The target was the bacterial PTS system glucose-specific transporter subunit IIBC, or a domain of it: MRLLKEHQTIVAGLGGKDNIEIVDCCATRLRVTLHQNDKVDKVLLESTGAKGVIQQGTGVQVIYGPHVTVIKNEIEELLGD

The starting antibody Fv, with heavy (HC) and light (LC) chains each numbered sequentially, was: VH: EVQLQQSGAELVKPGASVKLSCTASGFTFNSNHMHWVKQRPEQGLEWIGRINLYSGKIKYDPKFQGKATITADTSSNTAYLQLSSLTSEDTAVYYCARGYNLRYWGQGTTLTVSS VL: DIVLTQSQKFMSTSVGDRVSVTCKASQNVYSRLAWYQQKPGQSPKALIYSASSRASGVPDRFTGSGSGTDFTLTISNVQSEDLAEYFCQQYYSSPYTFGGGTKLEIK

Modelled complex:
């Protein structure tokens, strides 16, 4: 329950399911391509344990740490529901 | 580098059950999802369902509920598709595919249901 | 269920030509659309994901475009090895669904 709600909160902080075009990751960062970058809610993302949010051009990187691959896969599962 | 090796062709009688396997090898950093897809010449490609190999969570296309059972054995990196109460409509090639967006595909397993 | 329609079941072209395969979704799938190539006797091979992103190892003569409900796979400078069936697939909402396929012949 808590982990599912946390991943749903991450999706909301990225502007919702329909705002997310690509979810990827590397090392410690979630690498996301968004439809509208101005829908990012940094405070909401930080509430889920994000250690930083970097917006550059068309992309967003959210720093979570070494467990980011698990986060990426759980977000993808939510997007496909 | 990701390789999906599926079990061999099956010839089975109506009413029986069959369990197909798909073993993953290679580097799969970006996906815990394994899918099963059915292909028949006239009906095309049909998504059966998926399993999250990390969490064990499974989702099926409703039309395959009761027909298909997806399981996995993480110690052997193997996913399974069990088909029950076989009929001629189950005659098909079955693929496993890995990745949220079905990026890597196995070679397929031909199932023939014949009396 | 989201229905994907590939209106051209069969297309014929020549080496060096440019051909476009279309896919129409029955509802908005945003950019969550993939394209696959299946050569005779082989399993599907991923070409495009997220509407326009090429999968690793796919030649740049394969391009995907579109969003929402209308999608196109364009093959420029067609080669003889491009003889295959091409399928679109949505992964926006389960159950995931495939288009009916477009068979490309090379004259």
């Amino acid at each position: 329950m808590r982990l599912l709600k946390e991943h749903q909160t991450i999706v909301a902080g990225l502007g919702g399911k329909d705002n997310i075009e690509i979810v990827d990751c590397c090392a410690t960062r979630l690498r996301v391509t968004l439809h509208q970058n101005d829908k990012v809610d940094k405070v909401l993302l930080e509430s889920t344990g994000a250690k930083g949010v970097i917006q550059q051009g068309t992309g967003v990187q959210v720093i979570y740490g070494p467990h980011v691959t698990v986060i990426k896969n759980e977000i993808e599962e939510l997007l496909g529901d | 580098e990701v390789q999906l090796q599926q079990s061999g062709a099956e010839l089975v009688k109506p009413g029986a059950s069959v369990k197909l396997s798909c073993t993953a090898s290679g580097f799969t950093f970006n996906s815990n999802h394994m899918h099963w897809v059915k292909q028949r010449p006239e009906q095309g490609l049909e998504w059966i369902g998926r399993i999250n190999l990390y969490s064990g969570k499974i989702k099926y296309d409703p039309k395959f509920q009761g027909k298909a059972t997806i399981t996995a054995d993480t110690s052997s990196n193997t996913a399974y598709l069990q088909l029950s109460s076989l009929t001629s409509e189950d005659t098909a090639v079955y693929y496993c595919a890995r990745g949220y967006n079905l990026r890597y595909w196995g070679q397929g397993t031909t199932l023939t249901v014949s009396s | 269920d989201i229905v994907l329609t590939q209106s051209q079941k069969f297309m014929s072209t020549s080496v060096g030509d440019r051909v476009s395969v279309t896919c129409k979704a029955s509802q908005n799938v945003y950019s969550r659309l993939a394209w696959y190539q299946q050569k005779p006797g082989q399993s599907p091979k991923a070409l495009i994901y997220s509407a326009s992103s090429r999968a690793s190892g796919v030649p740049d003569r394969f391009t995907g475009s579109g969003s929402g409900t209308d999608f196109t796979l364009t093959i420029s400078n067609v080669q003889s090895e491009d003889l295959a069936e091409y399928f679109c697939q949505q992964y926006y909402s389960s159950p995931y669904t495939f288009g009916g396929g477009t068979k490309l012949e090379i004259k």

All structures and binding outcomes here were estimated computationally, and none was measured.

## Trial 1: LC Ser53

LC serine 53 to tyrosine changed a CDR-L2 residue that only grazed target Ile22. For predicted binding, the mutation was inconsequential and was not kept. Tyr53 hydrogen-bonded to target Glu21 and lay against Glu21 and Ile22, but these added contacts brought no clear gain.

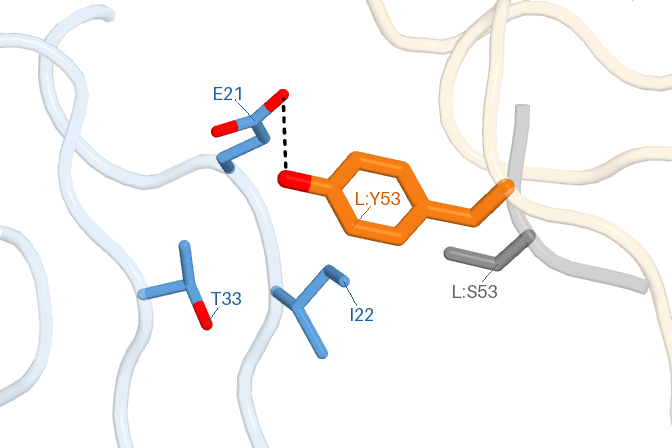
LC serine 53 (gray) to tyrosine (orange), with target Glu21, Ile22 and Thr33 (blue). Only one of the repeated predictions is pictured each time, with dashes for its possible hydrogen bonds; a bond that most other predictions lack is treated as absent in the text.

## Trial 2: HC Asn32 and LC Arg32

HC asparagine 32 to tyrosine (CDR-H1) accompanied LC arginine 32 to isoleucine (CDR-L1). Asn32 had rested on target Asn73, hydrogen-bonding through its own backbone. Arg32 had hydrogen-bonded to the target backbone at Lys17 and Ile20 and touched Lys17 and Leu79.

This variant was predicted to bind far less tightly than the running best, and had no reliable pose. Isoleucine's side chain cannot donate hydrogen bonds, but either mutation could have been responsible.

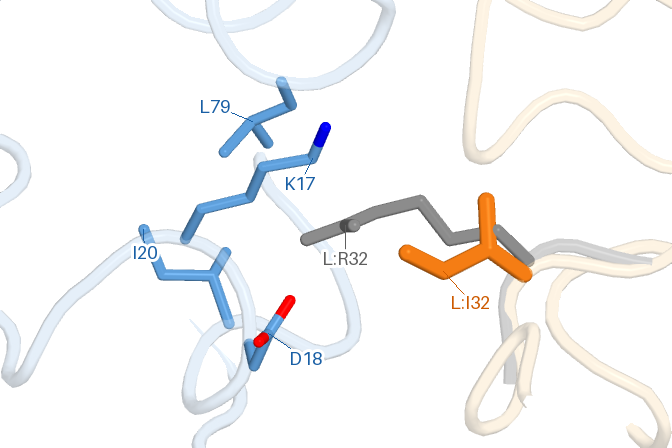
LC arginine 32 to isoleucine, overlaid on the earlier pose, with target Lys17, Asp18, Ile20 and Leu79.

## Trial 3: HC Asn32 and LC Arg32

HC asparagine 32 to tyrosine, beside target Asn73, was now paired with LC arginine 32 to tyrosine, beside target Lys17, Ile20 and Leu79. The pair seemed strongly unfavorable to predicted binding, and the pose was again uncertain. The shared HC tyrosine and the loss of arginine both remained suspects.

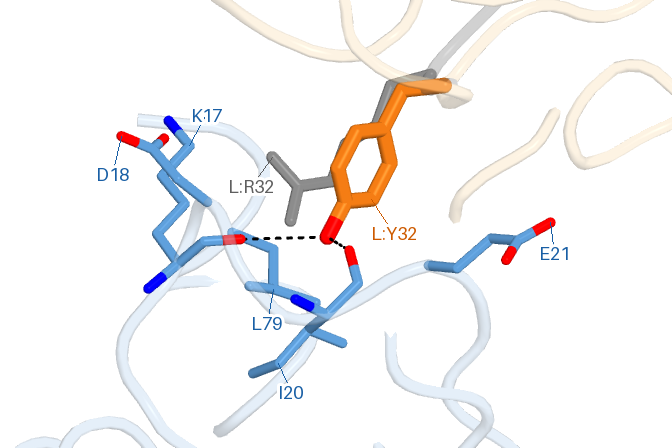
LC arginine 32 to tyrosine, with target Lys17, Asp18, Ile20, Glu21 and Leu79.

## Trial 4: LC Ser31

LC serine 31 to glycine altered a CDR-L1 residue that brushed target Glu21. The variant was predicted to perform worse than the running best, with no dependable pose. So faint a contact hardly explained this; glycine may have loosened the loop.

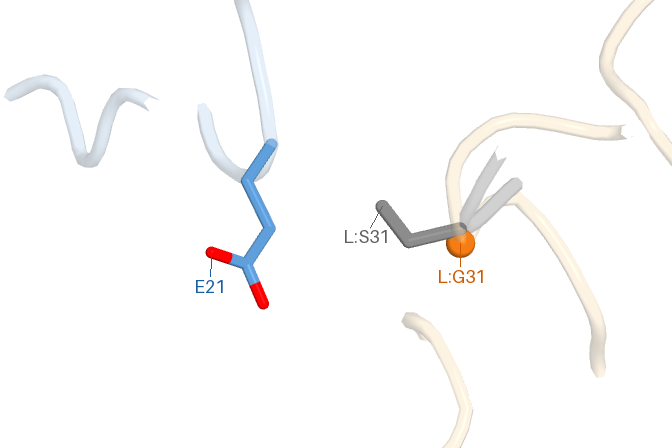
LC serine 31 to glycine, with target Glu21.

## Trial 5: HC Lys57

HC lysine 57 to arginine changed a CDR-H2 residue that lay against target Glu77 in a salt bridge. The modelled interface bound better, and this became the running best. Arg57 bridged both Glu74 and Glu77, probably because its broad guanidinium group could span acids on neighboring helical turns.

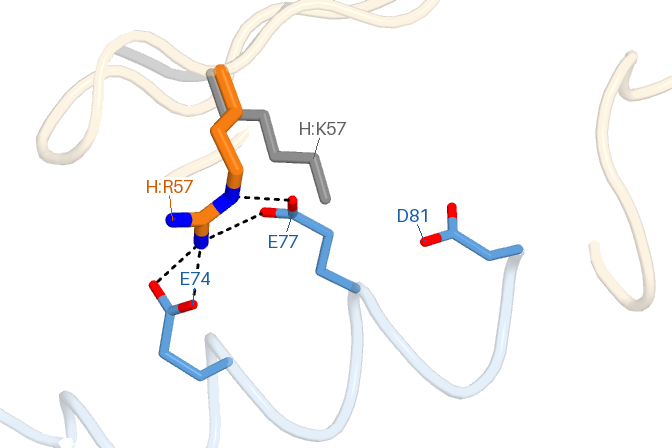
HC lysine 57 to arginine, with target Glu74, Glu77 and Asp81.

## Trial 6: HC Asn32

HC asparagine 32 to proline replaced the residue whose backbone bonded to target Asn73. For predicted binding, this was very harmful, and no credible pose emerged. Proline lacks a backbone NH and restricts loop shape, so it may have disrupted that contact.

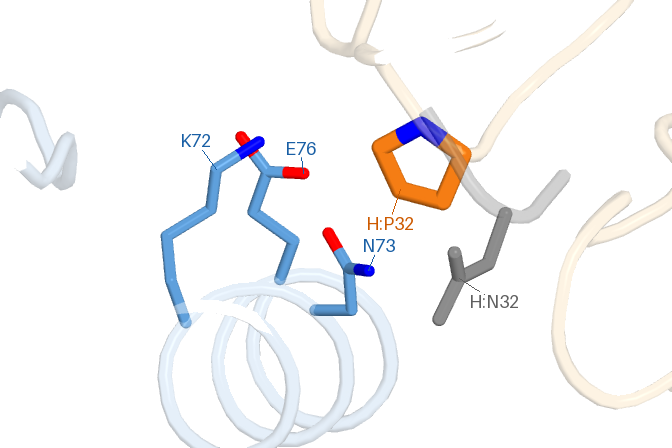
HC asparagine 32 to proline, with target Lys72, Asn73 and Glu76.

## Trial 7: HC Arg57

HC arginine 57 to tryptophan changed the partner of target Glu74 and Glu77. The variant was predicted to bind much less tightly than the running best and could not be placed confidently. A bulky, neutral ring presumably could not replace the salt bridges.

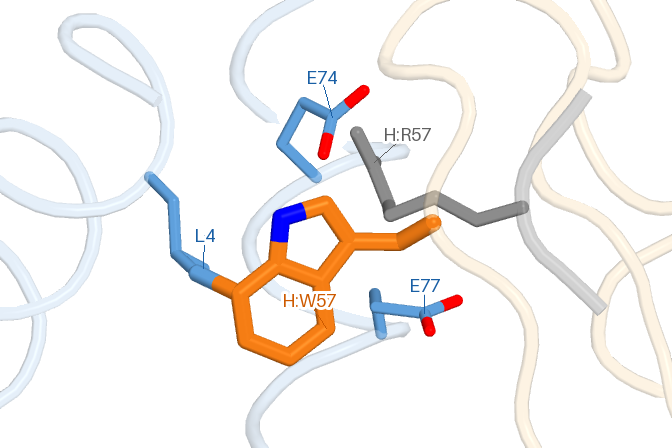
HC arginine 57 to tryptophan, with target Leu4, Glu74 and Glu77.

## Trial 8: HC Ser31 and LC Ser53

HC serine 31 to threonine (CDR-H1) came with LC serine 53 to tyrosine. The serines had only skimmed target Asn73 and Ile22, respectively. The pair appeared favorable to predicted binding, and both were carried forward.

Thr31 remained marginal, while Tyr53 repeated its contacts with target Glu21 and Ile22. Since tyrosine alone had made no difference before Arg57 was present, neither mutation could take sole credit.

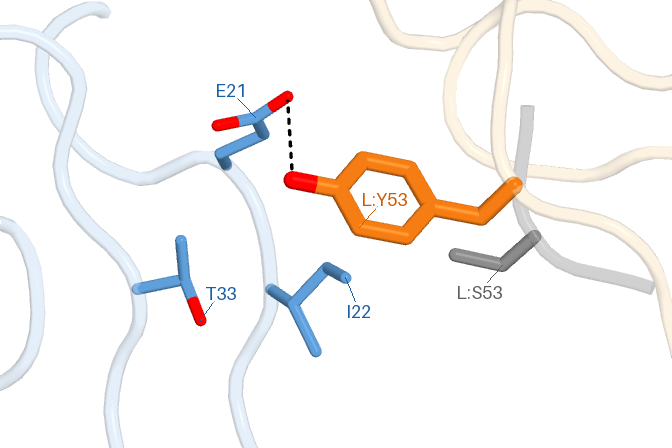
LC serine 53 to tyrosine, with target Glu21, Ile22 and Thr33.

## Trial 9: HC Tyr100 and LC Ser31

HC tyrosine 100 to valine (CDR-H3) accompanied LC serine 31 to glutamate. Tyr100 had leaned on target Glu76, and Ser31 had brushed target Glu21 and His35. The variant performed worse than the running best in the prediction.

Val100 still touched Glu76, while LC Glu31 contacted Glu21 and His35, hydrogen-bonding to the latter. Losing the aromatic ring or placing an acid beside Glu21 could have been costly.

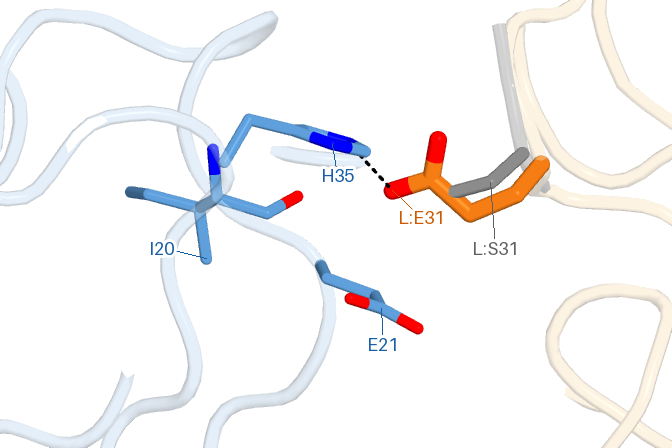
LC serine 31 to glutamate, with target Ile20, Glu21 and His35.

## Trial 10: HC Asn32

HC asparagine 32 to leucine revisited the contact with target Asn73. The modelled interface bound worse. Leu32 nevertheless kept that contact and reached target Thr69, while HC Asn30, His33 and Tyr100 gained hydrogen bonds. The contacts did not explain the decline, though a small polar residue may suit this position best.

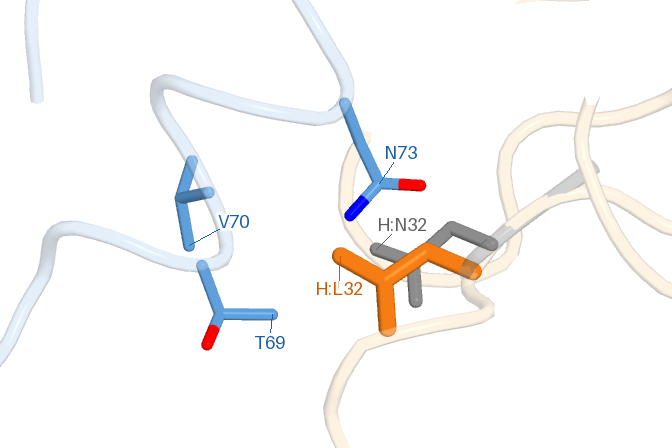
HC asparagine 32 to leucine, with target Thr69, Val70 and Asn73.

## Trial 11: HC Thr31 and LC Ser50

HC threonine 31 to serine was combined with LC serine 50 to asparagine (CDR-L2). Thr31 had grazed target Asn73; Ser50 had hydrogen-bonded to the backbone of target Glu21 and touched Ile22. For predicted binding, the pair was harmful. Both replacements kept those contacts, leaving the cause unclear.

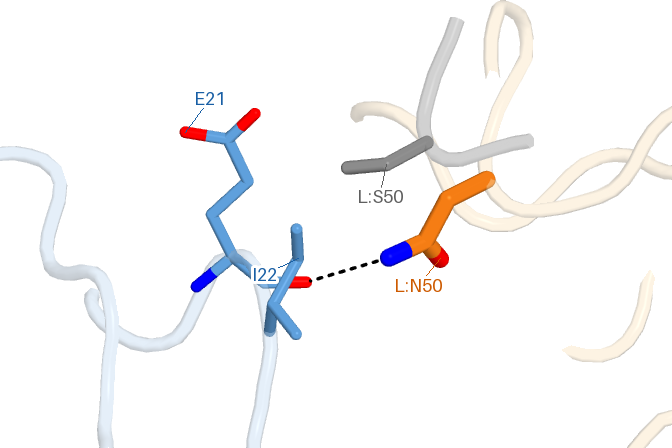
LC serine 50 to asparagine, with target Glu21 and Ile22.

## Trial 12: HC Arg50

HC arginine 50 to glutamine changed a CDR-H2 residue that now rested on target Glu77 and had originally salt-bridged Asp81. The variant was predicted to bind less tightly than the running best. Gln50 scarcely reached Glu77, although LC Ser93 gained a hydrogen bond to Asp81's backbone. Losing positive charge near these acids was the likely cost.

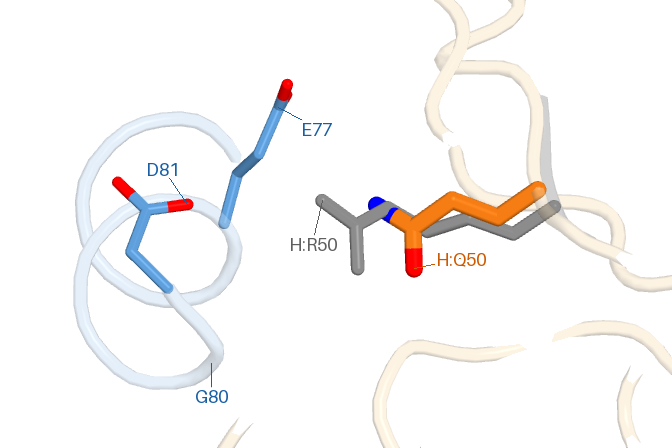
HC arginine 50 to glutamine, with target Glu77, Gly80 and Asp81.

## Trial 13: LC Tyr30

LC tyrosine 30 to asparagine replaced a CDR-L1 ring that had touched and hydrogen-bonded to target Asp18. The mutation seemed favorable to predicted binding and joined the running best.

Asn30 stayed against Asp18 and hydrogen-bonded to its backbone and to target His35, while LC Tyr92 settled against Asp18. The compact amide, both a donor and an acceptor, probably fitted this polar patch better.

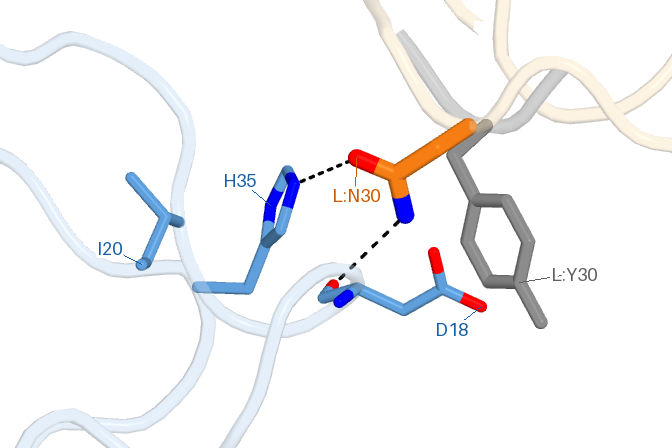
LC tyrosine 30 to asparagine, with target Asp18, Ile20 and His35.

## Trial 14: LC Tyr53

LC tyrosine 53 to leucine changed the ring covering target Glu21 and Ile22. The variant was predicted to perform worse than the running best. Leu53 reached only Ile22. HC Asn52 gained contact with target Glu77, but LC Ser50 and HC Asn32 lost their hydrogen bonds. The ring may have helped seat this design, although it had shown no benefit over serine in the starting one.

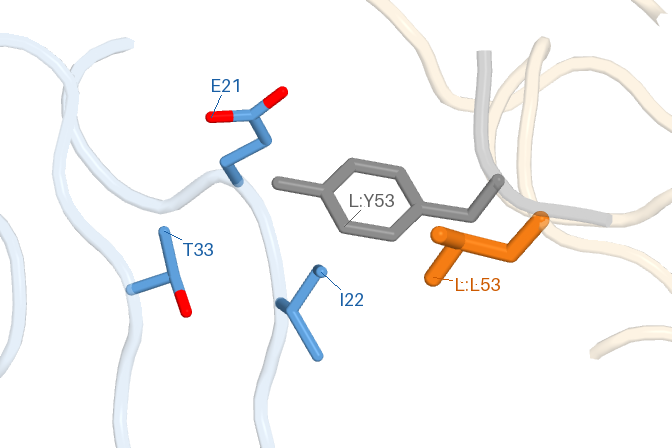
LC tyrosine 53 to leucine, with target Glu21, Ile22 and Thr33.

## Trial 15: HC His33

HC histidine 33 to tryptophan altered a CDR-H1 residue that touched target Asn73 and hydrogen-bonded to Glu77. The modelled interface bound no differently, so histidine stayed.

Trp33 covered Asn73, Glu76 and Glu77, hydrogen-bonding to Asn73 and Glu76. HC Asn52 and Tyr100 gained contacts, but HC Asn32 lost its hold on Asn73. Gains and losses may have canceled.

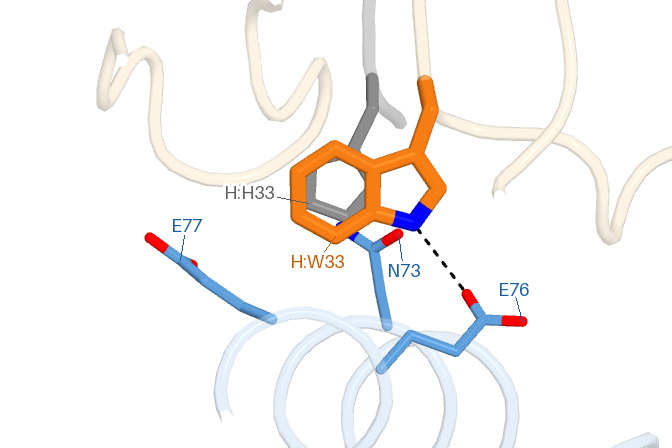
HC histidine 33 to tryptophan, with target Asn73, Glu76 and Glu77.

## Trial 16: HC Arg57 and Tyr100

HC arginine 57 to glutamate came with HC tyrosine 100 to glutamate. Arg57 had bridged target Glu74 and Glu77, and Tyr100 had touched Glu76. For predicted binding, the pair was severely harmful, leaving no trustworthy pose. Repulsion from the acidic helix was plausible at either position.

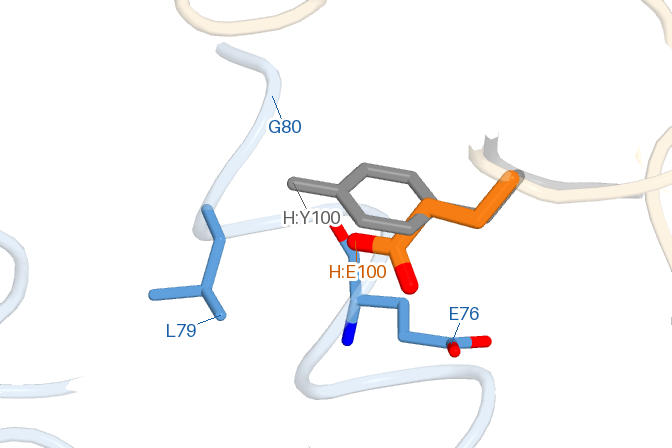
HC tyrosine 100 to glutamate, overlaid on the earlier pose, with target Glu76, Leu79 and Gly80.

## Trial 17: HC Arg57

HC arginine 57 to asparagine again changed the residue bridging target Glu74 and Glu77. The variant was predicted to bind less tightly than the running best. Asn57 hardly reached Glu77, though HC Arg50 gained contact there. Polarity without length and positive charge was apparently insufficient.

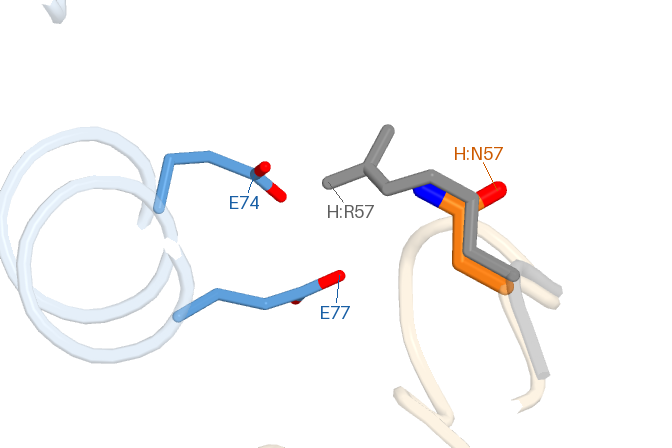
HC arginine 57 to asparagine, with target Glu74 and Glu77.

## What the predictions favored

The overall best design came from trial 13, carrying HC Thr31 and Arg57 with LC Asn30 and Tyr53. It had a confident modelled interface and was predicted to bind far better than the start: VH: EVQLQQSGAELVKPGASVKLSCTASGFTFNTNHMHWVKQRPEQGLEWIGRINLYSGRIKYDPKFQGKATITADTSSNTAYLQLSSLTSEDTAVYYCARGYNLRYWGQGTTLTVSS VL: DIVLTQSQKFMSTSVGDRVSVTCKASQNVNSRLAWYQQKPGQSPKALIYSASYRASGVPDRFTGSGSGTDFTLTISNVQSEDLAEYFCQQYYSSPYTFGGGTKLEIK

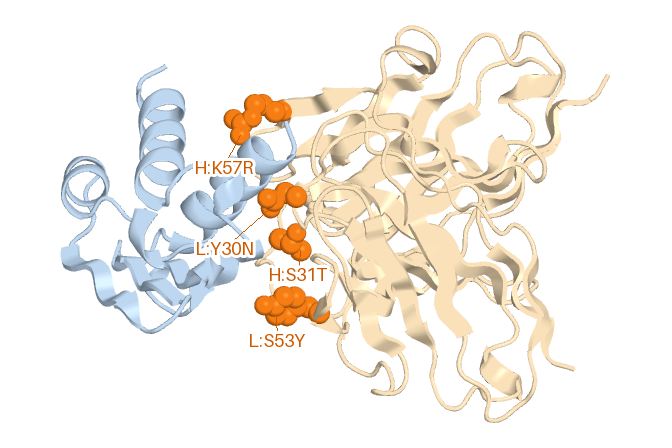
The final complex, with the target pale blue, the binder pale orange and the mutated side chains as orange spheres.

The predictions favored long, positive side chains facing the target's acids: HC Arg57 at Glu74 and Glu77, and HC Arg50 at Asp81. They preferred small polar residues at HC 32, against target Asn73, and LC 30, between target Asp18 and His35. Tyrosine outperformed leucine at LC 53, over target Glu21 and Ile22, while HC 33 accepted histidine or tryptophan.

LC Arg32, LC Ser50 and HC Tyr100 seemed worth retaining, though they were only changed in pairs. LC Tyr92, at target Lys17 and Asp18, and LC Ser94 and Tyr96, at Gly80, also carried the interface but went untested.

The predictions argued against neutralizing HC 50 or 57, proline or leucine at HC 32, glycine at LC 31 and, less certainly, acids facing the target's glutamates. Extra contacts alone did not reliably improve predicted binding.